A single methionine sits among the leucines, aromatic rings and charged side chains that line a largely helical site on EscA, a protein from Pseudomonadota. EscA is our target, and our starting point is a 69-residue minibinder with two helices.

The target sequence is MTEQDDLATLHGFFNQGGTLQALMNIAPDDLDHVYSYACQLFDAEDYAGAKRFYLLLTRLSHWQYEYWLSLGLCCQRLEEHEQAVSCFGQAGLLRLDDPQPAYLAGLSYRQIGQTALAAKAFSAALKWCAARPQHQAIKEEILRQLTPLTEETHP

The starting binder is MSLRRRLRFLLRRLRRLLYRLIFSIRGSERSSRRRRRRGSSNNDRDEELFERIEEIFEELQEVNEEEDR

Predicted starting complex, target first:
């Protein structure tokens, strides 16, 4: 086997949905256990501890929406809003029609004073709510957040 | 060839460290119906494991950068 063949195989594997977890033959139940433990730390408000486990999970299985969303939430609690927005961006790419990652990114953009980006993020989240009844509660919250931002931009 | 052997070595080492961390978590949970605080914490042991794991990820990053050349 040539080195080129090995590298092409690894790129193909990851591009087709492969993960380090699969490559290293780590049992899915073992990652589920790590995720459950990280959630226990989060519920106990140990956000720094939870963050380390969620970060590890995103590296081992980078196609998992819940790992990215949870990591972003930890970053928000730790006031690390630039990293939080990056995590929510990844989560949004994994579920394109879900308003939640864009909404959470909007909250972080607002916290760091990026008002124009917050308005964009909230508008994107609102668009993905569409007319779906399961998104009514988040839609109302998005509108509460967006209304003051649009009033600020109209002199 | 050297790249493939280095990658395989790093992944095996990473797997071993990850399973040590997983066993540490399970030990914590097994004792924890009512948690006992006995001085030095599981956090210190977990922190050491995380440091070693992070070193492996840094080496994996170097391997990836050599590939991109």
């Amino acid at each position: 086997m040539t080195e080129q063949d090995d590298l092409a195989t690894l790129h193909g594997f990851f591009n087709q949905g492969g993960t380090l977890q699969a490559l290293m033959n780590i049992a899915p139940d073992d990652l589920d256990h790590v995720y459950s433990y990280a959630c226990q730390l989060f519920d106990a408000e140990d956000y720094a501890g939870a963050k380390r486990f969620y970060l590890l999970l995103t590296r081992l299985s980078h196609w998992q929406y819940e790992y990215w969303l949870s990591l972003g939430l930890c970053c928000q609690r730790l006031e690390e809003h630039e990293q939080a927005v990056s995590c929510f961006g990844q989560a949004g790419l994994l579920r394109l029609d879900d308003p939640q990652p864009a909404y959470l990114a909007g909250l972080s953009y607002r916290q760091i004073g990026q008002t124009a980006l917050a308005a964009k993020a909230f508008s994107a989240a609102l668009k993905w709510c569409a007319a779906r009844p399961q998104h009514q509660a988040i839609k109302e919250e998005i509108l509460r957040q967006l209304t003051p931002l649009t009033e600020e931009t109209h002199p | 060839m050297s790249l493939r052997r280095r990658l395989r070595f790093l992944l095996r080492r990473l797997r071993r460290l990850l399973y040590r961390l997983i066993f540490s978590i399970r030990g914590s949970e097994r004792s924890s119906r009512r948690r006992r605080r006995r001085g030095s914490s599981n956090n210190d042991r977990d922190e050491e494991l995380f440091e070693r794991i992070e070193e492996i990820f840094e080496e994996l990053q170097e391997v990836n950068e050599e590939e991109d050349r």

A prediction model, rather than any experiment, supplies every structure and binding outcome here. Each design makes several replacements in the running best, at first the starting binder, and is compared with it.

Problem: Will p.Leu7Ile + p.Leu21Arg + p.Asp46Ile + p.Phe57Leu let the binder engage the target more strongly?

Solution: No, far less strongly, the prediction says. The model cannot place this binder reliably, so its contacts are unknown. Binder Leu21, in the first helix, normally rests on target Phe53, and putting a charge against that ring is a plausible cost.

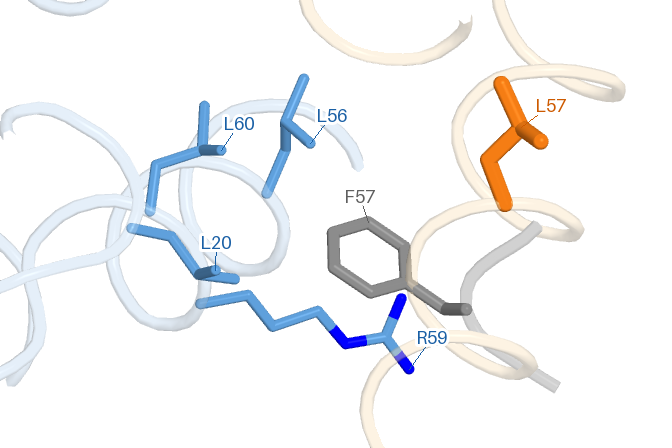
Here p.Phe57Leu is overlaid on the earlier pose near target Leu20, Leu56, Arg59 and Leu60, with the old side chain gray, the new one orange and target residues blue. Here and below, any dashes link polar atoms that lie close in one sampled model; the discussion ignores those that don't recur across predictions.

Problem: Is the effect of p.Leu3Arg + p.Tyr19Phe + p.Glu47Arg + p.Glu67Gln on affinity positive, negative, or null?

Solution: Negative, as predicted. Without its hydroxyl, binder residue 19 keeps target Ile26 but loses hydrogen bonds to Ala27 and Asp30. In the second helix, Arg47 replaces a salt-bridge partner of target Arg52 with a like charge. Binder positions 3 and 67 also lose contacts, so the cost may be shared.

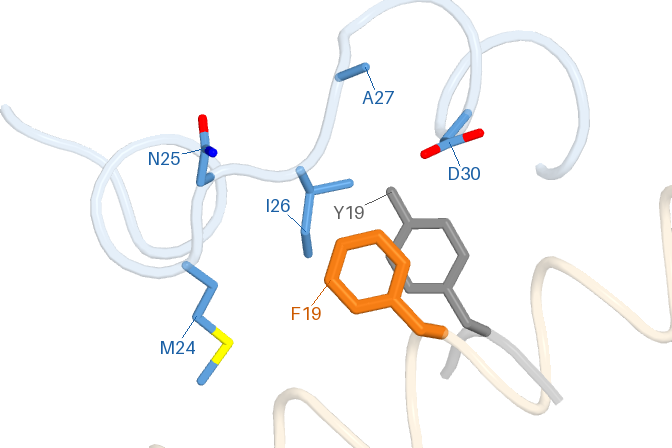
The site of p.Tyr19Phe is shown with target Ile26, Ala27 and Asp30.

Problem: Could p.Arg4His + p.Leu7Val + p.Leu11Pro + p.Ile22Val weaken the interaction?

Solution: Yes, it likely weakens it greatly. No dependable pose emerges. Binder Leu11 normally covers target Leu23 and Met24 from within the first helix, where proline, lacking a backbone NH, probably disrupts the fold as well as the packing.

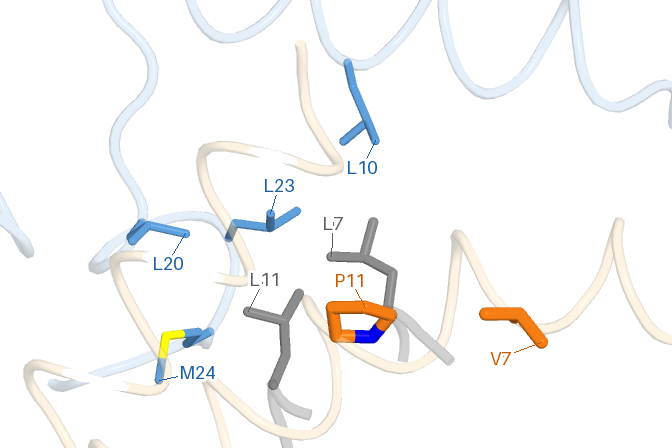
Both p.Leu11Pro and p.Leu7Val are overlaid on the earlier pose beside target Leu10, Leu23 and Met24.

Problem: Will p.Leu14Ala + p.Leu21Val + p.Ile25Thr + p.Phe57Leu tighten the binder's hold?

Solution: No, the predicted hold is far weaker. Binder residues 14, 21 and 25 still meet target Met24, Phe53 and Tyr37, but with smaller side chains, while Leu57 lets go of target Leu20 and Leu56. Trimming four hydrophobic residues together probably leaves the interface underfilled.

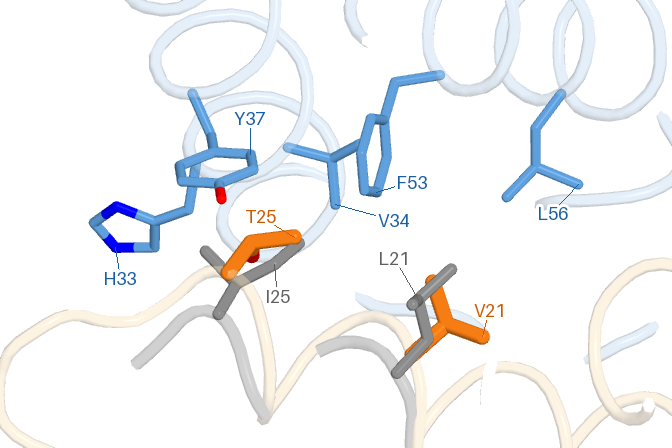
Target Val34, Tyr37 and Phe53 appear with p.Ile25Thr and p.Leu21Val.

Problem: Does p.Tyr19Asn + p.Ile25Val + p.Glu29Gln + p.Glu47Tyr have a positive, negative, or null effect on affinity?

Solution: Null, or close to it, in the model. Binder Asn19 loses the tyrosine's contacts and Gln29 only grazes the target. Val25, however, keeps target Tyr37 and Phe53, and Tyr47 trades a salt bridge for packing against target Arg52. Evidently the hydrogen bonds of binder Tyr19 can be spared in this combination.

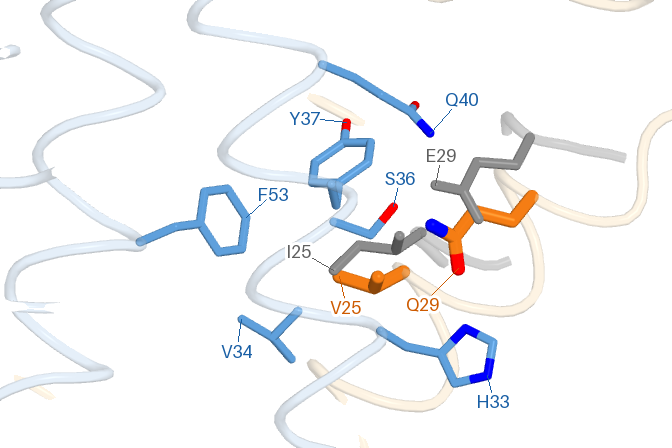
Target His33, Tyr37, Gln40 and Phe53 surround p.Ile25Val and p.Glu29Gln.

Problem: Could p.Arg26Tyr + p.Arg35Tyr + p.Glu54Ile + p.Glu67Asp loosen the complex?

Solution: Yes, it likely does. Binder Tyr26 reduces a salt bridge with target Asp30 to a hydrogen bond, Ile54 cannot pair with target Arg59, and the shorter Asp67 no longer reaches target His11. Loop position 35 contributes little either way. The accumulated polar losses may explain the decline.

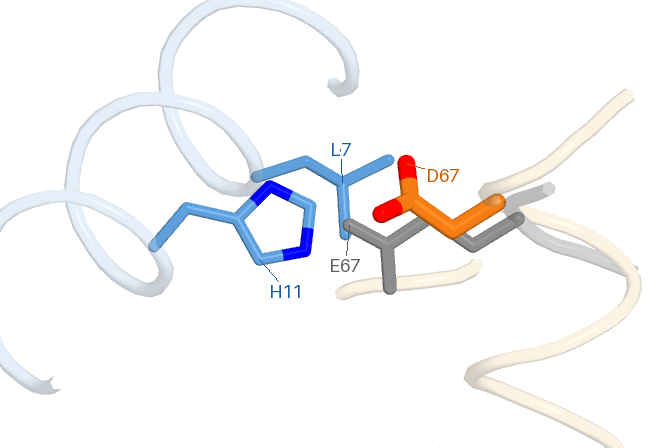
The view shows p.Glu67Asp with target Leu7 and His11.

Problem: Will p.Tyr19Asp + p.Ser28Asn + p.Glu54Gln + p.Phe57Val make the binder engage more strongly?

Solution: No, we expect much weaker engagement. Binder Asp19 makes no lasting contact, perhaps repelled by target Asp30. Gln54 gives up the salt bridge to target Arg59, and Val57 is apparently too short for target Leu20 and Leu56. Binder position 28 remains marginal.

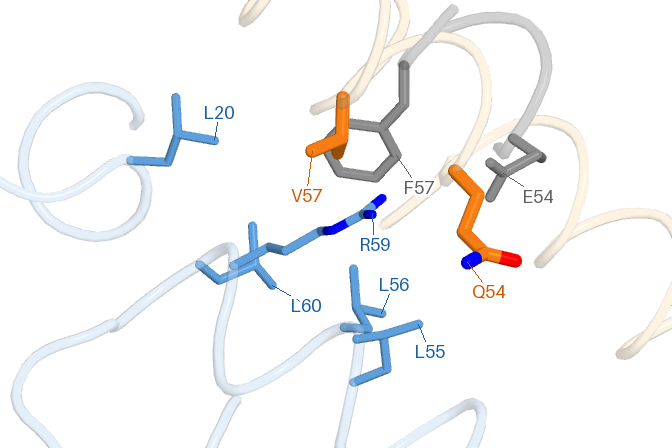
Target Leu20, Leu55, Leu56 and Arg59 frame p.Phe57Val and p.Glu54Gln.

Problem: Is the effect of p.Tyr19Phe + p.Ile25Val + p.Phe50Gln + p.Phe57Met positive, negative, or null?

Solution: Negative, by prediction. Binder Phe19 again lacks the hydrogen bonds, and Met57 keeps target Leu20 and Arg59 but loses Leu56. Gln50 still lies against target Arg52 and Phe53, though a polar amide probably suits that ring less than a hydrophobic side chain does.

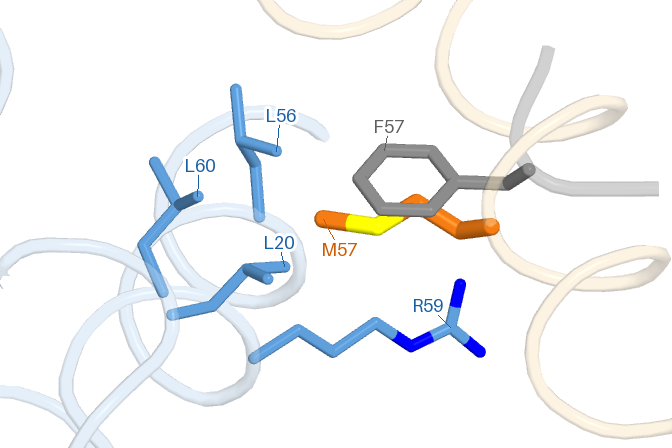
Target Leu20, Leu56, Arg59 and Leu60 are drawn around p.Phe57Met.

Problem: Could p.Leu3Tyr + p.Arg4His + p.Glu29Ser + p.Phe57Leu weaken binding?

Solution: Unlikely; predicted binding stays similar. Binder Tyr3 and His4 find hydrogen bonds to the target's backbone, perhaps offsetting the lost salt bridge to target Asp6 and the hydrogen bonds that Ser29 gives up. Leu57 retains only target Arg59, while binder Leu60 picks up target Leu20. So leucine at 57 need not be costly.

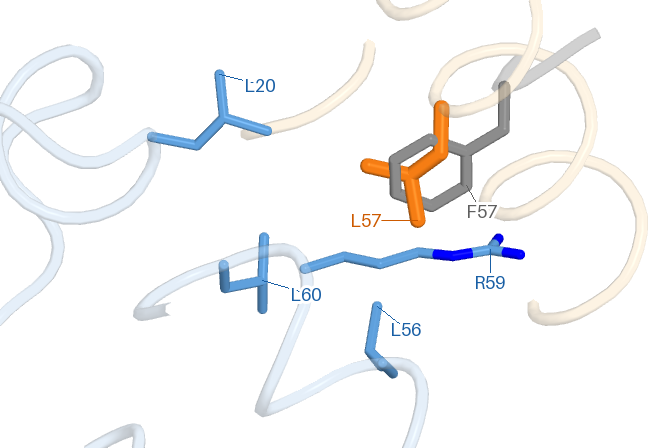
The close-up shows p.Phe57Leu among target Leu20, Leu56, Arg59 and Leu60.

Problem: Will p.Arg15Tyr + p.Glu29Tyr + p.Glu47Gln + p.Phe50Tyr strengthen the binder's grip?

Solution: No, the modelled grip is far weaker. Binder Arg15 donates hydrogen bonds to the target backbone at Met24 and Asn25, and Tyr15 keeps only the packing on Met24. Binder residues 29 and 47 disengage, while Tyr50 loses target Phe53 but bonds to the backbone of Arg52. Nearby binder Tyr19 also slips, suggesting that the arginine steadies this stretch.

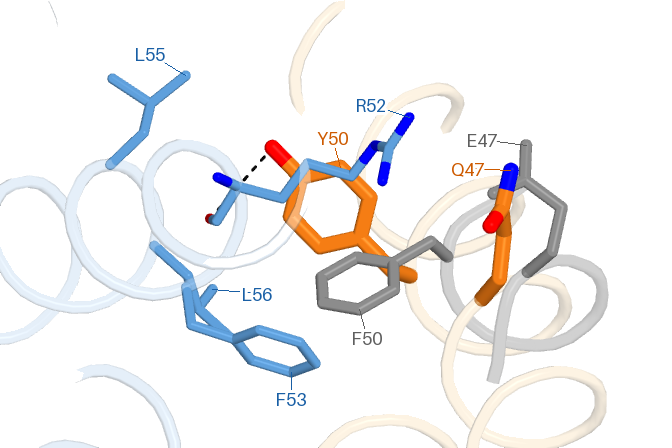
Target Arg52 and Phe53 are shown beside p.Phe50Tyr and p.Glu47Gln.

Problem: Does p.Leu3Val + p.Leu11Thr + p.Glu29Gln + p.Phe50Val affect affinity positively, negatively, or not at all?

Solution: Negatively, and by a large predicted margin. Binder Thr11 holds target Met24 but loses Leu23, and Val3 loses target Glu3. Gln29 still bonds to target His33, and Val50 keeps its partners with less bulk. Three short, beta-branched residues probably fill space poorly and also form helices less readily.

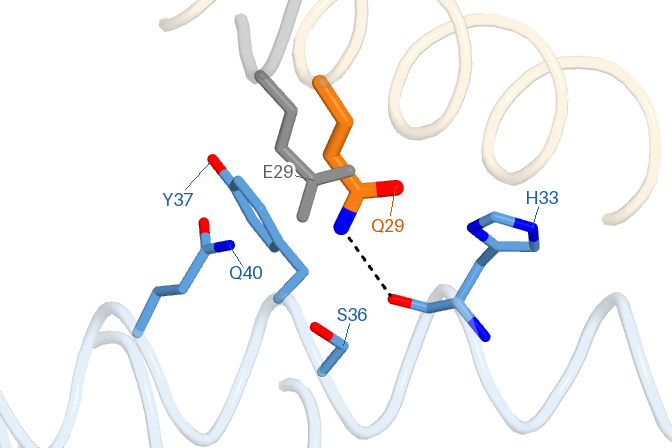
Target His33, Ser36, Tyr37 and Gln40 appear around p.Glu29Gln.

Problem: Could p.Asn43Arg + p.Asp46Gln + p.Glu67Met + p.Asp68Asn weaken the interaction?

Solution: Unlikely; it is predicted to strengthen it. At the start of the second helix, binder Arg43 gains a salt bridge to target Asp46 where asparagine had no partner. The other three new residues only brush the target, and Met67 gives up a hydrogen bond to target His11. The new bridge may help, as may shedding three acids against an acidic protein. This design becomes the running best, carrying all four replacements forward.

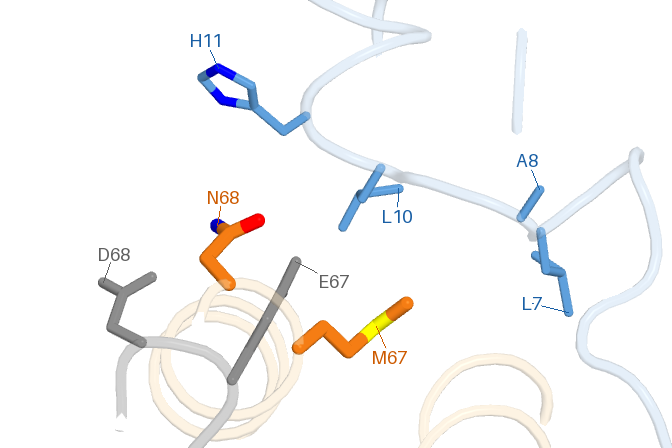
Target Leu7, Leu10 and His11 are drawn with p.Glu67Met and p.Asp68Asn.

Problem: Will p.Leu7Trp + p.Ile25Val + p.Glu29Trp + p.Phe50Leu let the binder engage more strongly?

Solution: No, about as strongly, in the prediction. Binder Trp7 reaches past target Leu10 to Leu23. Meanwhile Val25 loses target Val34, Leu50 loses target Leu56, and Trp29 forfeits hydrogen bonds to target His33 and Gln40. Gains and losses may cancel, and the running best stands.

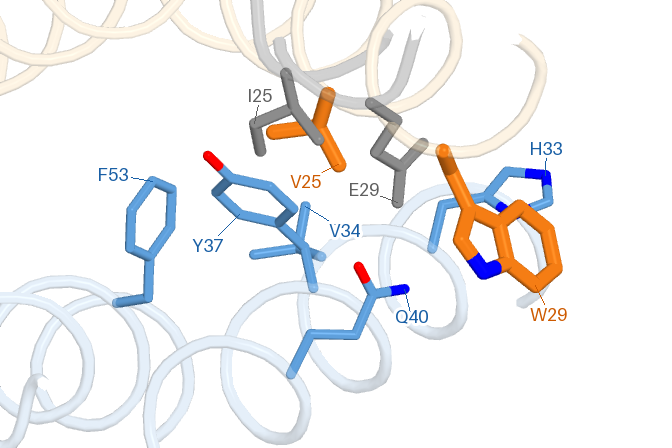
Target His33, Val34, Tyr37 and Gln40 flank p.Ile25Val and p.Glu29Trp.

Problem: Is the effect of p.Leu7Met + p.Arg15Phe + p.Glu54Gln + p.Phe57Trp positive, negative, or null?

Solution: Strongly negative, as computed. Although binder Met7 adds target Phe14, Phe15 cannot make the arginine's backbone hydrogen bonds, and Tyr19 slips again. Gln54 keeps only a hydrogen bond to target Arg59, and Trp57 loses target Leu56 despite its size. The backbone bonds look important, though nothing here isolates them.

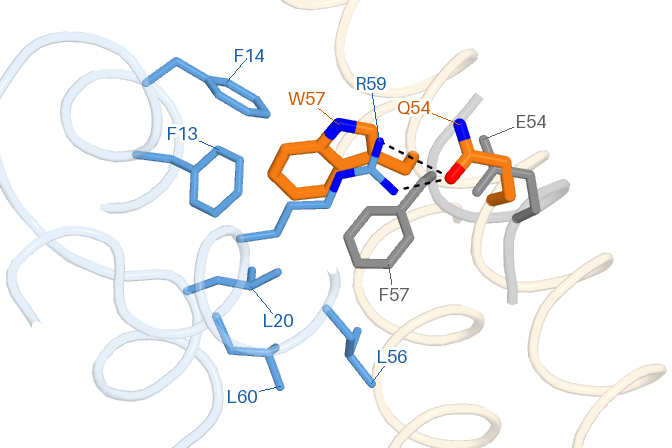
Target Leu20, Leu56 and Arg59 are shown with p.Phe57Trp and p.Glu54Gln.

Problem: Could p.Ile22Lys + p.Arg26Ser + p.Glu54Tyr + p.Phe57Trp reduce affinity?

Solution: Yes, it likely reduces it sharply. Binder Lys22 takes over the salt bridge to target Asp30 that Ser26 abandons, but stops packing on target Val34. Tyr54 leaves target Arg59 for backbone bonds and nearby leucines, and Trp57 swaps target Leu56 for Leu20. A relocated salt bridge seems poor compensation for the hydrophobic fit lost at 22.

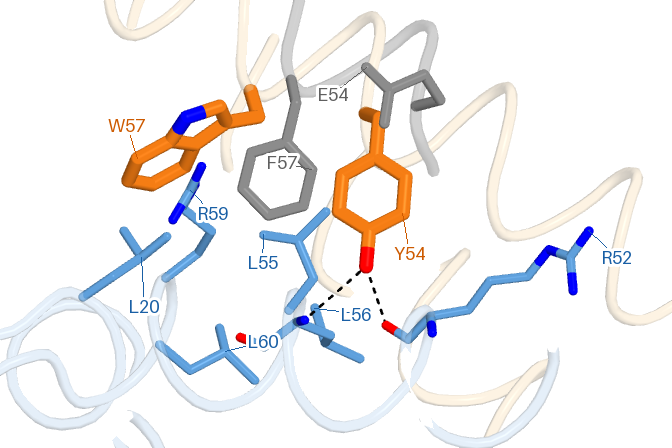
Target Arg52, Leu55, Leu56 and Arg59 surround p.Phe57Trp and p.Glu54Tyr.

Problem: Will p.Arg15Glu + p.Glu29Gln + p.Arg43Pro + p.Glu54Tyr draw the binder more tightly onto the target?

Solution: No, predicted binding is much looser. Binder Glu15 cannot donate hydrogen bonds to the target's backbone carbonyls, and Gln29 keeps only its packing on target Tyr37. Pro43 and Tyr54 remove the salt bridges to target Asp46 and Arg59. Losing so many complementary pairings probably outweighs the new contacts of Tyr54.

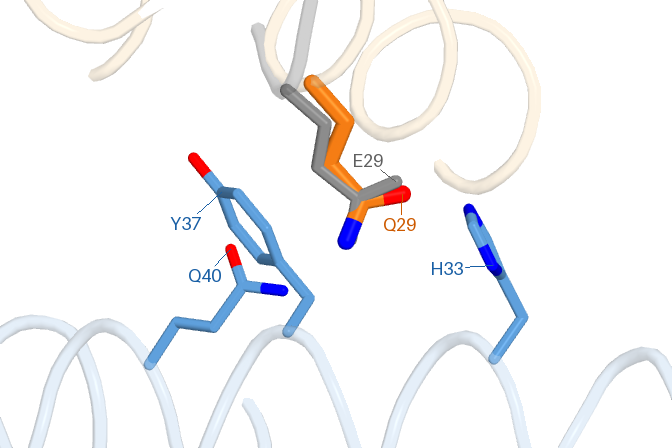
The site of p.Glu29Gln is drawn with target His33, Tyr37 and Gln40.

Problem: Is the effect of p.Arg4Ile + p.Leu7Trp + p.Phe50Leu + p.Asn64Trp on affinity positive, negative, or null?

Solution: Positive, the model predicts. Binder Ile4 trades a salt bridge for packing on target Glu3, Asp6, Leu7 and Leu10. Trp7 spans target Leu10, Phe14, Leu20 and Leu23, while Trp64, replacing an idle asparagine, covers target Leu7, Leu10, His11 and Phe14. Leu50 keeps target Arg52 and Phe53. Trp7 and Leu50 came earlier in a design with no net gain, so the benefit plausibly comes from both helices enclosing one hydrophobic patch. All four replacements enter the new running best.

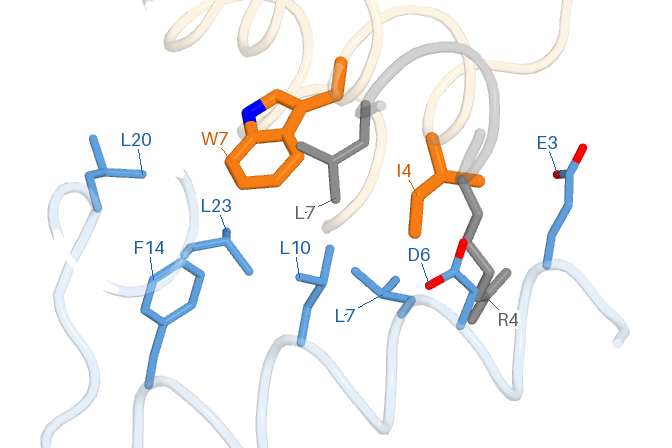
Target Leu7, Leu10, Phe14, Leu20 and Leu23 appear with p.Arg4Ile and p.Leu7Trp.

Problem: Could p.Ile4Tyr + p.Leu14Phe + p.Leu50Arg + p.Glu54Tyr weaken the interaction?

Solution: Yes, it likely weakens it severely. Binder Tyr4 loses target Leu7 and Leu10. Arg50 brings a positive charge close to target Arg52, just as Tyr54 removes the glutamate now paired with it. Phe14 of the binder adds target Leu56 and Leu60, but repulsion and the lost packing probably dominate.

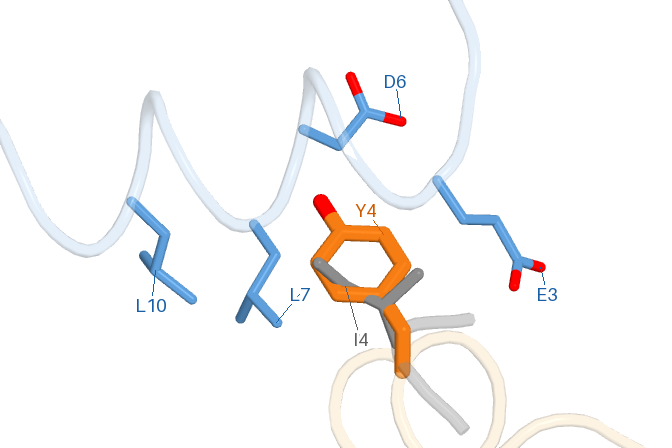
Target Glu3, Asp6, Leu7 and Leu10 are shown around p.Ile4Tyr.

Problem: Will p.Arg26Phe + p.Ile56Val + p.Phe57Leu + p.Asn68Ser let the binder engage more strongly?

Solution: No, about as strongly, by prediction. Binder Phe26 lies on target His33 as the arginine did, and binder position 56 has no lasting contact either way. Leu57 loses target Leu56 and Leu60, and Ser68 drops a hydrogen bond to target His11. The contacts do not explain why these losses cost so little.

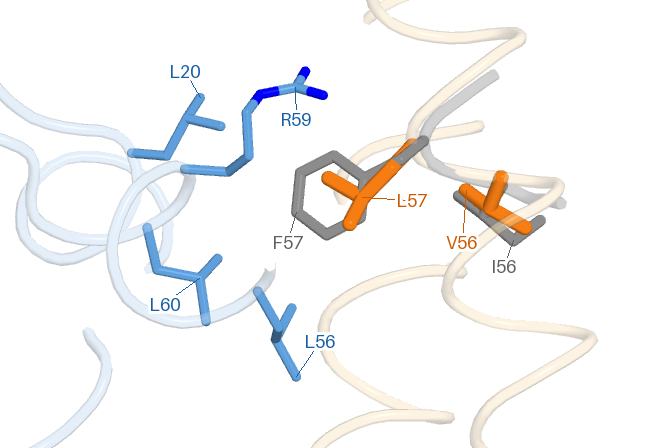
Target Leu20, Leu56, Arg59 and Leu60 are drawn with p.Phe57Leu and p.Ile56Val.

The best design overall carries p.Arg4Ile + p.Leu7Trp + p.Asn43Arg + p.Asp46Gln + p.Phe50Leu + p.Asn64Trp + p.Glu67Met + p.Asp68Asn. It is predicted to bind better than the start, with a confidently modelled interface.

Its sequence is MSLIRRWRFLLRRLRRLLYRLIFSIRGSERSSRRRRRRGSSNRDRQEELLERIEEIFEELQEVWEEMNR

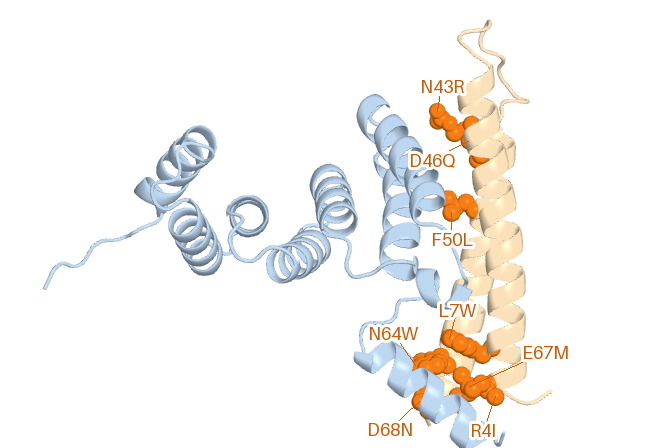
The whole final complex shows the target in pale blue, the binder in pale orange and side chains that differ from the start as orange spheres.

What does EscA want from a binder? Bearing in mind that no replacement is tested alone, the predictions favor broad hydrophobic cover. Binder Ile4, Trp7 and Trp64 enclose the patch around target Leu10 and Phe14. Leucines at binder positions 11, 14, 18 and 21 and isoleucines at 22 and 25 continue that cover across target Met24, Ile26, Phe53, Val34 and Tyr37. Binder positions 50 and 57 accept leucine or phenylalanine.

Around this core, the predictions favor binder Arg15 against the target backbone at Met24 and Asn25, Arg43 opposite target Asp46, and Glu54 near target Arg52 and Arg59. Binder position 29 tolerates varied side chains. They disfavor proline within the first helix, shrinking several core residues at once, charges on the hydrophobic face, and like charges opposite target Asp30 or Arg52.